Design review of an antibody Fv against holo-[acyl-carrier-protein] synthase

The target is holo-[acyl-carrier-protein] synthase, with this sequence: MIIGIGSDLCDIRRIEKSLERFGDRFTHKVFTETERTRSERKPDRASSYAKRFAAKEACSKALGTGLKRGVHLAGMGVVNLPSGQPTMALTGGALERLKAMVPEGMEPVIHLSLTDDHPYAQAFVIIEALPKR

The starting Fv has a heavy chain (HC) and a light chain (LC), each numbered sequentially: VH: EVQLQESGPSLVKPSQTLSLTCSVTGDSVTDSFWSWIRKFPGNKLEYMGYILDDGSTTYHPSLKSRISITRDTSKNQYYLQLNSVTTEDTATYYCARGSNIYWGQGTSVTVSS VL: DIVLTQSPATLSVTPGDSVSLSCRASQSVGTSLHWYQQKSHESPRLLIKYASTRLSGIPSRFSGSGSGTDFTLSINSVETEDFGMYFCQQSVQGPLTFGGGTKLEIK

The two are predicted to dock like this:
């Protein structure tokens, strides 16, 4: 059953300005090590960061909290499945919120879709609850 | 130390396929992204495309119908294939690693009858 | 495609002079603008990444500045080894593009 949905549209130029003004302080504050490693290994790093920023915002909406009640940007990280398909890995307050949303006897599955068409990056998040195996 | 070396023909006839090899030492082709860049007569540079660490590729739109970038991880090499060449493809071809910190020496290719 | 216009096309100087090379983008590239040097019979060499970050091993007389559409590569006290071609390159969106280059030559 679907227990949460969120989407976000991020202006890549906003990310470019943050990179210009703050550099590593911005990227280390907002993004996980996995996200930084992937984004810095691409020739168009700002687009990569913008998609991941949009994913975090979309995830916070799918959790129903926004960036409140212990849900912080750094606690919602984009990762890739072995297939190359993206998903979210949650830690801290974001993980606790996710656990609180899931009915007893079920486990959460996070679906993530990312796209960009300059100057915009977009993310969609669906949180599904499935019976435990 | 990372080193890149281009190899392939110096002369190709029109309508044929240009095939180049980049041999990499000192790093793995599965780390970072790997590019092909060419310099035309008159000092104009073109970013032809690249292959990422996961094997996915991105190509210049004007070349998309006839370019292929591939790799062989067991040989630590990556390749350029450019089909249906014309005299306008005459250039010096470079392979380059990552943020382009490491470049090959370049190989001059002439397309002529 | 983002067009990068470099000026001047040729810059003739005496060793010891300080110079500035211009790169102008047809639309904003943020700070995703990089500078390369290419000497005769050599491969290009990355000098500055992301507008202002000098690579390890690049002499401190090289510096970069700018954001958005206007960028400058500065060489303080040009040395004889600095003569050659200089190119800017954007990485904000595909296709990735280079400027037409500036030739730095001895007067």
């Amino acid at each position: 059953m679907i227990i949460g949905i969120g989407s976000d549209l991020c202006d890549i130029r906003r990310i470019e300005k943050s990179l210009e003004r703050f550099g590593d302080r911005f990227t280390h504050k907002v993004f996980t090590e996995t996200e930084r490693t992937r984004s810095e290994r691409k020739p168009d790093r700002a687009s990569s960061y913008a998609k991941r920023f949009a994913a975090k915002e979309a995830c916070s909406k799918a959790l129903g909290t926004g960036l409140k009640r212990g849900v912080h940007l750094a606690g919602m990280g984009v990762v890739n499945l072995p297939s190359g398909q993206p998903t979210m890995a949650l830690t801290g307050g974001a993980l606790e919120r996710l656990k609180a949303m899931v009915p007893e006897g079920m486990e959460p599955v996070i679906h993530l879709s990312l796209t960009d068409d300059h100057p915009y990056a977009q993310a969609f998040v669906i949180i599904e609850a499935l019976p435990k195996r | 130390e990372v080193q890149l070396q281009e190899s392939g023909p110096s002369l190709v006839k029109p309508s044929q396929t240009l095939s180049l090899t980049c041999s990499v030492t000192g790093d793995s082709v599965t780390d970072s992204f790997w590019s092909w860049i060419r310099k035309f007569p008159g000092n104009k540079l073109e970013y032809m495309g690249y292959i990422l660490d996961d094997g996915s590729t991105t190509y210049h739109p004007s070349l998309k119908s006839r370019i292929s970038i591939t790799r062989d991880t067991s040989k630590n090499q990556y390749y350029l294939q450019l089909n249906s060449v014309t005299t306008e493809d005459t250039a010096t071809y470079y392979c380059a690693r990552g943020s382009n910190i490491y470049w090959g020496q370049g190989t001059s290719v002439t397309v002529s009858s | 495609d983002i067009v990068l216009t470099q000026s001047p096309a040729t810059l003739s100087v005496t060793p010891g002079d300080s110079v500035s090379l211009s790169c102008r983008a047809s639309q904003s590239v943020g700070t995703s603008l990089h500078w390369y040097q290419q000497k005769s019979h050599e491969s290009p060499r990355l000098l500055i990444k992301y507008a202002s970050t000098r690579l390890s091993g690049i002499p401190s007389r090289f510096s970069g500045s700018g954001s958005g559409t206007d960028f400058t590569l500065s060489i303080n006290s040009v040395e004889t080894e600095d003569f050659g071609m200089y190119f800017c390159q954007q990485s904000v969106q595909g296709p990735l593009t280079f400027g037409g280059g500036t030739k730095l030559e001895i007067k």

Nothing here is measured in a lab; all structures and effects are computed predictions.

The first mutant combines HC D53→Q in CDR-H2 with LC Q93→I in CDR-L3, and it underperforms the starting design in silico. In the starting complex, HC D53 only grazes the target's R38 and R41, while LC Q93 lies against the target's H118 and hydrogen bonds to it. The mutant has no reliable placement on the target. Isoleucine cannot keep that side-chain hydrogen bond, and glutamine removes a negative charge near arginines, so either change could be responsible. The starting design remains the incumbent, the best design so far.

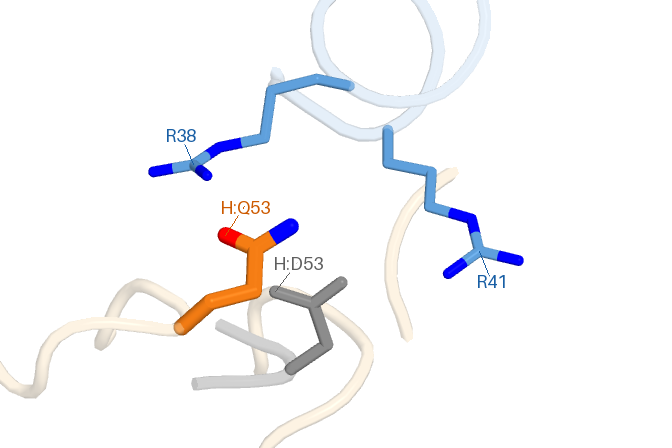
HC D53→Q beside target R38 and R41, with the old side chain in gray, the new one in orange and target residues in blue. Only one of the repeated predictions is pictured each time, with dashes for its possible hydrogen bonds; the text follows the consensus of the predictions, so the two can differ.

LC Y50→Q, in CDR-L2, is predicted to be deleterious. The tyrosine rests against R45 on a target helix, and with glutamine in its place the binding geometry becomes uncertain. An aromatic ring offers arginine a broad, flat surface that a flexible amide probably cannot replace.

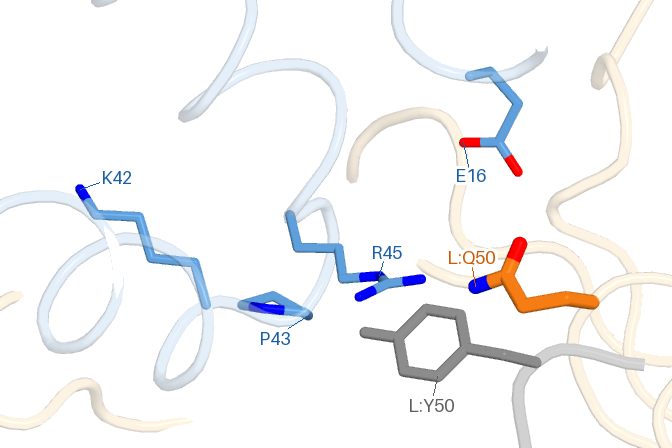
LC Y50→Q with target E16, K42, P43 and R45.

With LC Y50→W and LC S91→D together, predicted affinity is lower than the incumbent's. Again no dependable complex emerges. Tryptophan keeps an aromatic face for the target's R45 but needs more room. LC S91, in CDR-L3, hydrogen bonds to the backbone of the target's P43, whose carbonyl needs a donor that a charged aspartate cannot supply. The pairing leaves open whether tryptophan alone would be tolerated.

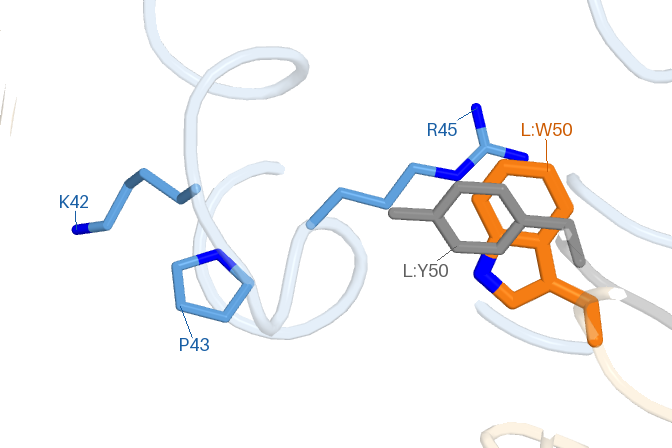
LC Y50→W with target K42, P43 and R45.

For HC F33→I, in CDR-H1, computed binding goes down. The phenylalanine lies across the target's R41, K42 and P43, where a helix gives way to a loop, and the isoleucine mutant cannot be placed with confidence. Since both side chains are hydrophobic, the ring's reach and flat shape seem to be what matters.

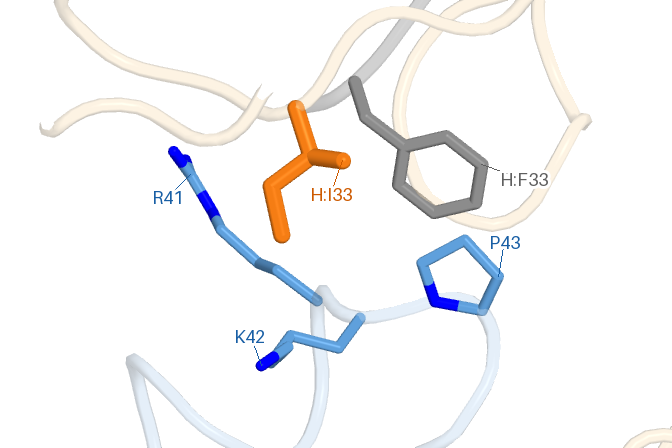
HC F33→I with target R41, K42 and P43.

HC L52→E, in CDR-H2, outperforms the incumbent in silico. The leucine makes only glancing contact with target residues R41 to P43, whereas glutamate forms a salt bridge with K42. The binder also shifts on the target: HC Y50 gains packing against K42 and a hydrogen bond to D44, and framework residue HC Y47 meets P43, while LC L96 loses its contact with that proline. An acid plausibly suits this basic stretch better than an underused hydrophobe, though the rearrangement may share the credit. This mutant becomes the incumbent.

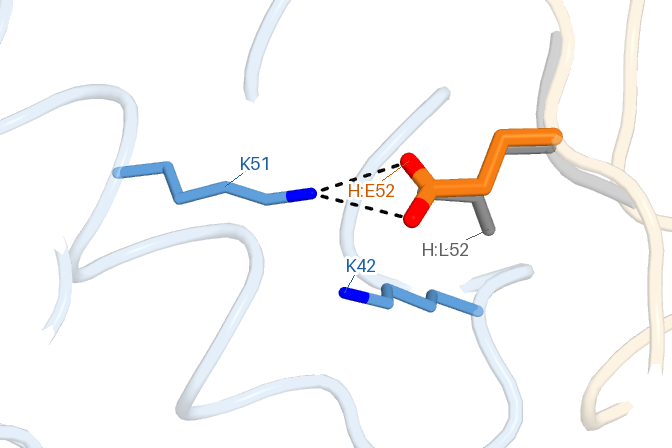
HC L52→E with target K42 and K51, the old binder laid onto the new pose.

Nearby in CDR-H2, HC D54→S is predicted to be neutral. The aspartate forms a salt bridge with the target's R38 in the starting design, but in the incumbent it sits against G84 on a target strand. Serine keeps only a trace of that contact, which suggests that neither the packing nor the charge contributes much now. The incumbent keeps its aspartate.

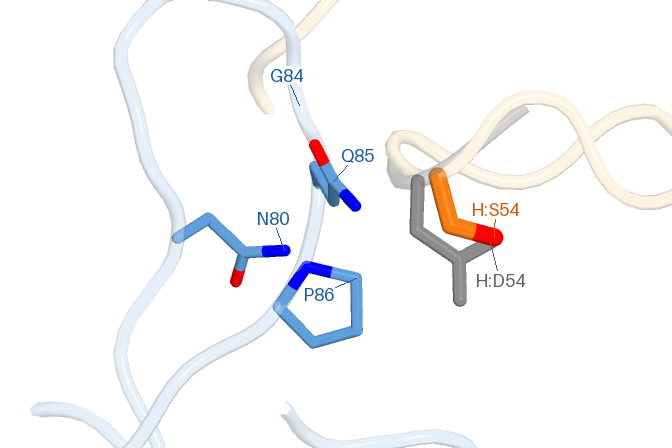
HC D54→S with target N80, G84, Q85 and P86.

Predicted affinity increases with HC S99→D in CDR-H3. Both residues make a main-chain hydrogen bond to the backbone of the target's R41, and the aspartate also packs against that arginine. Elsewhere, LC L96 regains its contact with the target's P43. Added negative charge beside R41 may help, although no salt bridge appears between them. The substitution joins HC E52 in the new incumbent.

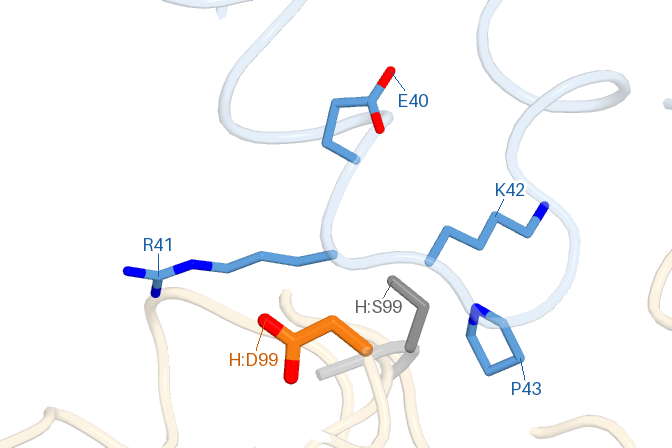
HC S99→D with target E40, R41, K42 and P43.

HC D54→E leaves computed binding about where it is. The aspartate now only brushes the target's R38 and G84, while the longer glutamate reaches a salt bridge with K51. HC E52 also pairs with that lysine, and HC D31 gains a backbone hydrogen bond with R38. However, HC E52 comes close to the target's D116, and that repulsion may offset the gains. New salt bridges do not guarantee a better prediction, and the substitution is not kept.

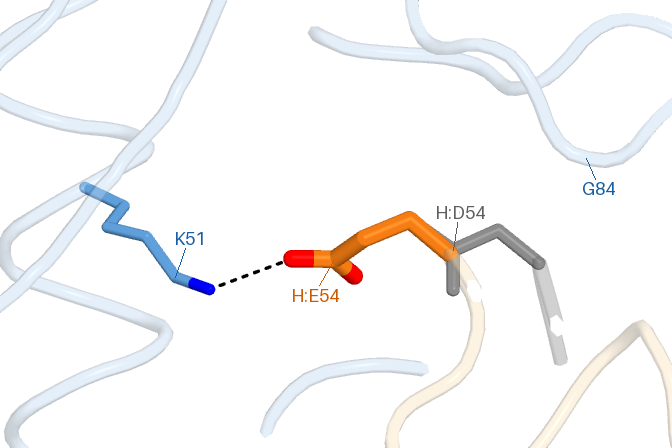
HC D54→E with target K51 and G84.

Combining HC D54→L with LC S32→R lowers predicted affinity sharply. HC D54 has little contact to lose, but LC S32, in CDR-L1, hydrogen bonds to E16 on a target helix. The mutant has no trustworthy pose. Arginine could complement a glutamate in principle, yet it may be too large for a spot that serine fits. The tolerance of serine and glutamate at HC 54 points suspicion at the LC change, without clearing the leucine.

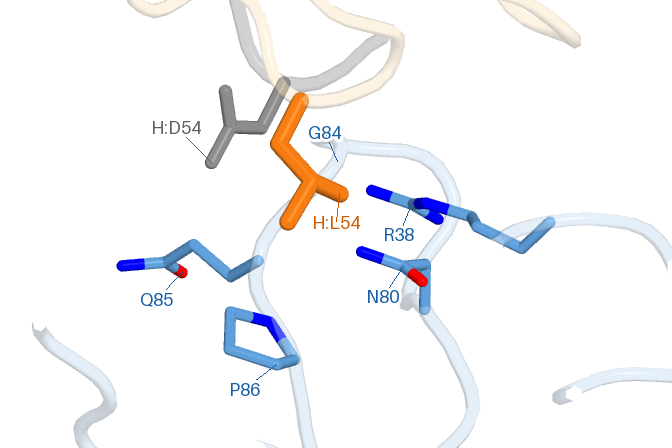
HC D54→L with target R38, N80, G84, Q85 and P86, the mutant laid onto the earlier design's pose.

LC G30→A, in CDR-L1, makes no appreciable difference in silico. Glycine and alanine both just skim the target's E20, so the added methyl appears to find little to touch. HC R97 picks up packing against the target's R41 with no evident benefit, and the incumbent is unchanged.

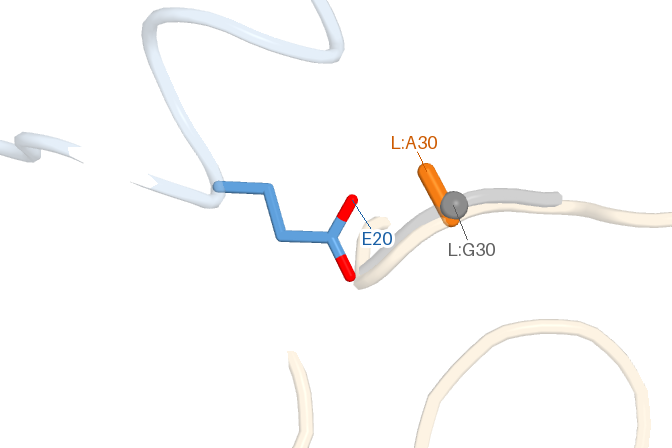
LC G30→A with target E20.

The mutant carrying LC G30→Y and LC V92→T outperforms the incumbent by a wide margin in silico. Where glycine hardly reaches the target, tyrosine lies along its helix against R13, E16 and K17, whose long side chains offer a surface for a ring. In CDR-L3, valine merely packs against the target's E16, while the similarly shaped threonine gives it a hydrogen bond. Both changes make chemical sense, and this comparison cannot divide the gain between them. Both are carried into the new incumbent.

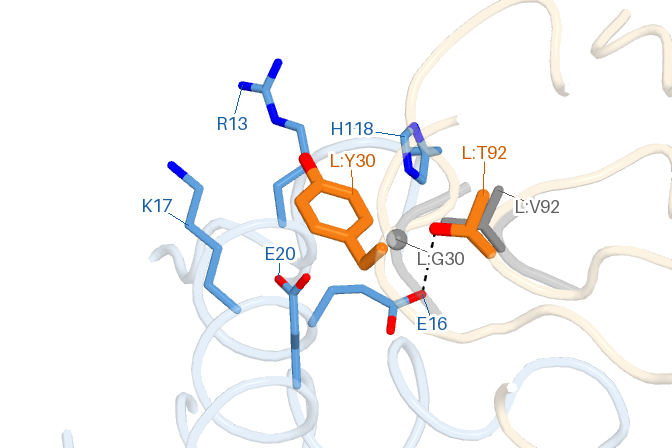
LC G30→Y and LC V92→T with target R13, E16, K17, E20 and H118.

Computed binding goes down with HC R97→Y in CDR-H3. The arginine sits close to the target's R41, an apparently unfavorable pairing of like charges, but tyrosine makes no consistent target contact of its own. The incumbent's salt bridge from HC D27 to R41 also disappears, as does the packing of HC F33 on R38 and of HC Y47 on P43. These losses suggest that HC R97 helps hold the surrounding binder residues in position.

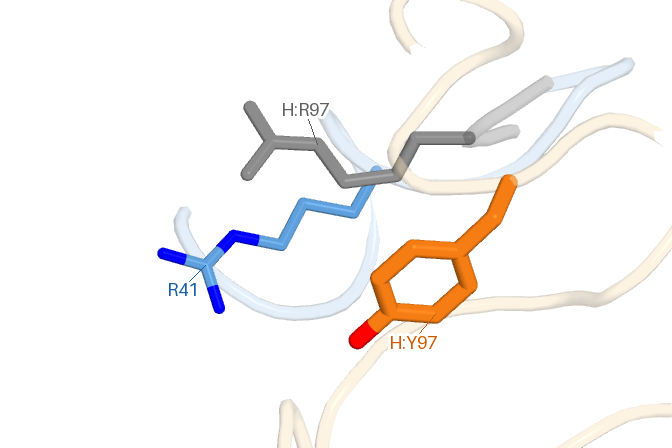
HC R97→Y with target R41.

LC S32→L is predicted to be strongly deleterious. Leucine still touches the target's E16 but cannot hydrogen bond to it as serine does. The bonds from LC T92 to E16 and from framework residue LC S67 to the target's E20 go too, and a new one from LC Y50 to the target's R45 does not compensate. This single substitution shows that the position is sensitive in its own right. Together with the earlier arginine mutant, it suggests a need for a small polar side chain that lets its neighbors reach the helix.

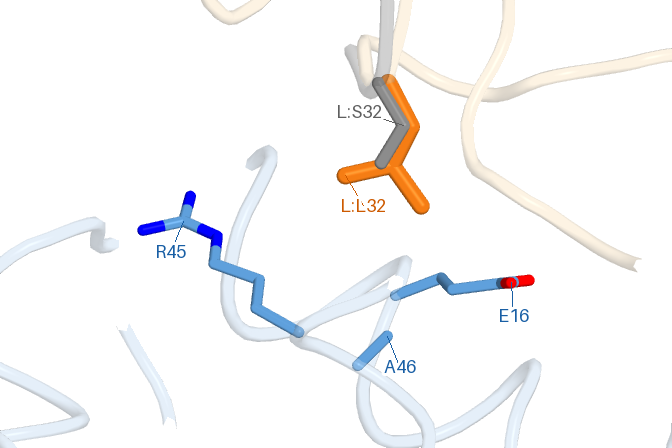
LC S32→L with target E16, R45 and A46.

Predicted affinity also decreases with HC R97→L. Leucine removes the like-charge pairing with the target's R41 and forms no lasting target contact, and the contacts do not explain the drop. With both an aromatic and an aliphatic replacement faring worse, a structural role for the arginine is plausible. The incumbent retains it.

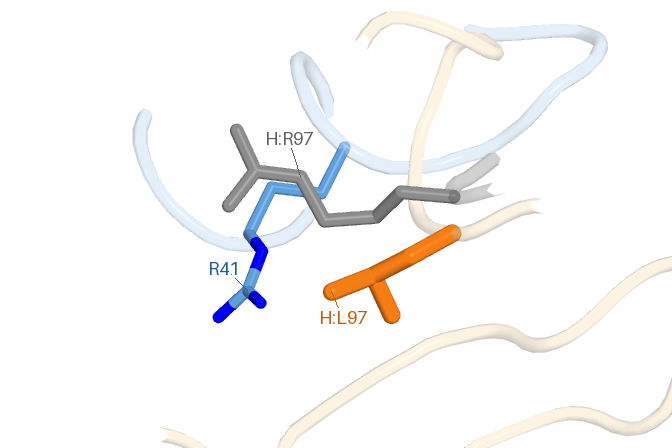
HC R97→L with target R41.

HC F33→Y paired with the reversion LC Y30→G underperforms the incumbent in silico. The HC tyrosine covers the same target residues as phenylalanine, R38 and R41 to P43. The LC glycine gives up the packing on R13, E16 and K17, and LC S67 loses its bond to E20. HC E52 also trades the target's R38 for K51 and approaches the like-charged D116. Loss of the LC ring is the most visible explanation, but an effect of the added HC hydroxyl cannot be excluded.

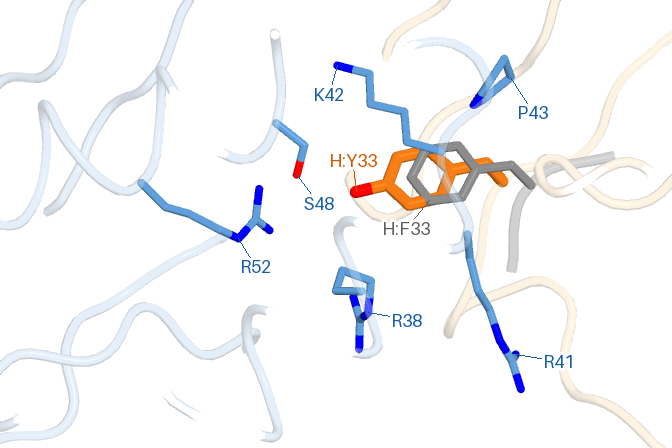
HC F33→Y with target R38, R41, K42, P43, S48 and R52.

Together, HC D27→E and HC D31→Y in CDR-H1 are predicted to be neutral. Glutamate preserves the salt bridge to the target's R41, and HC 31 stays peripheral, grazing R38 instead of R41. HC S32 gains a hydrogen bond and HC D99 a salt bridge to R41, while R38 loses its packing with HC F33 and its salt bridge with HC E52. The exchange between the target arginines seems to even out, and neither substitution is kept.

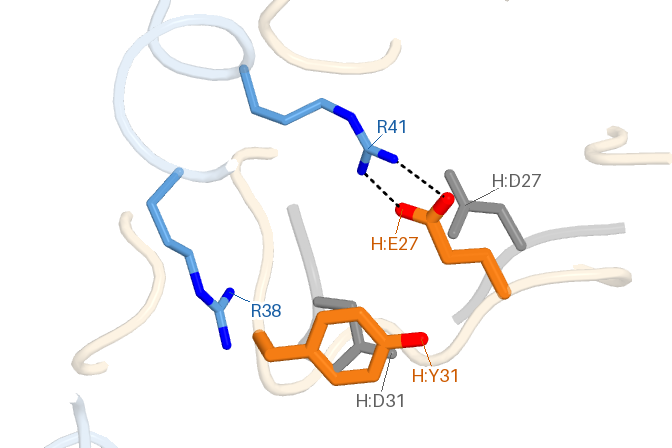
HC D27→E and HC D31→Y with target R38 and R41.

The best design overall carries HC L52→E, HC S99→D, LC G30→Y and LC V92→T. Its predicted affinity is far higher than the starting design's, and its interface is modelled with confidence. Its sequence is: VH: EVQLQESGPSLVKPSQTLSLTCSVTGDSVTDSFWSWIRKFPGNKLEYMGYIEDDGSTTYHPSLKSRISITRDTSKNQYYLQLNSVTTEDTATYYCARGDNIYWGQGTSVTVSS VL: DIVLTQSPATLSVTPGDSVSLSCRASQSVYTSLHWYQQKSHESPRLLIKYASTRLSGIPSRFSGSGSGTDFTLSINSVETEDFGMYFCQQSTQGPLTFGGGTKLEIK

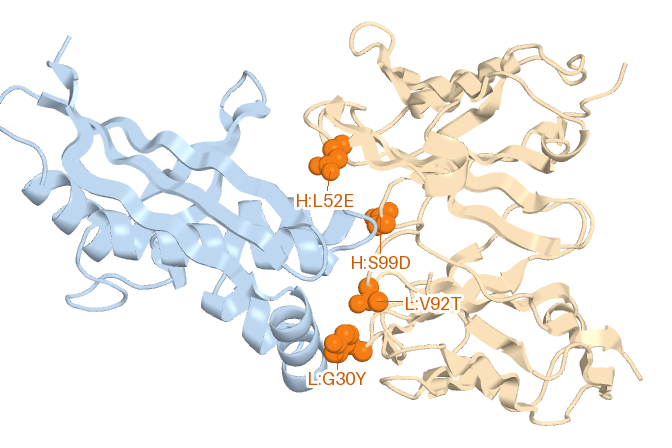
The final complex, with the target in pale blue, the binder in pale orange and side chains that differ from the start as orange spheres.

Against the target's basic stretch from R38 to R45, the predictions favor acids combined with aromatic rings. HC E52 pairs with R38 and K42, HC D53 with R38 and HC D27 with R41, while HC D99 packs against R41 and bonds to its backbone. Rings at HC F33 and LC Y50 cover R41 to P43 and R45 respectively, and HC Y47, HC Y50 and LC L96 gather around P43. Along the target helix from R13 to E20, the predictions favor a large ring at LC 30 together with small hydroxyl side chains: LC S32 and T92 for E16, and LC S67 for E20. LC Q93 supplies a polar partner for the target's H118, though its contribution is never isolated.

The predictions argue against bulk at LC 32, against giving up the rings at HC 33 and LC 50, and against replacing HC R97 with a hydrophobic residue merely to relieve an apparent charge clash. HC 54 accepts serine or glutamate, and HC 27 and 31 tolerate a joint change, but none of these offers a computed gain.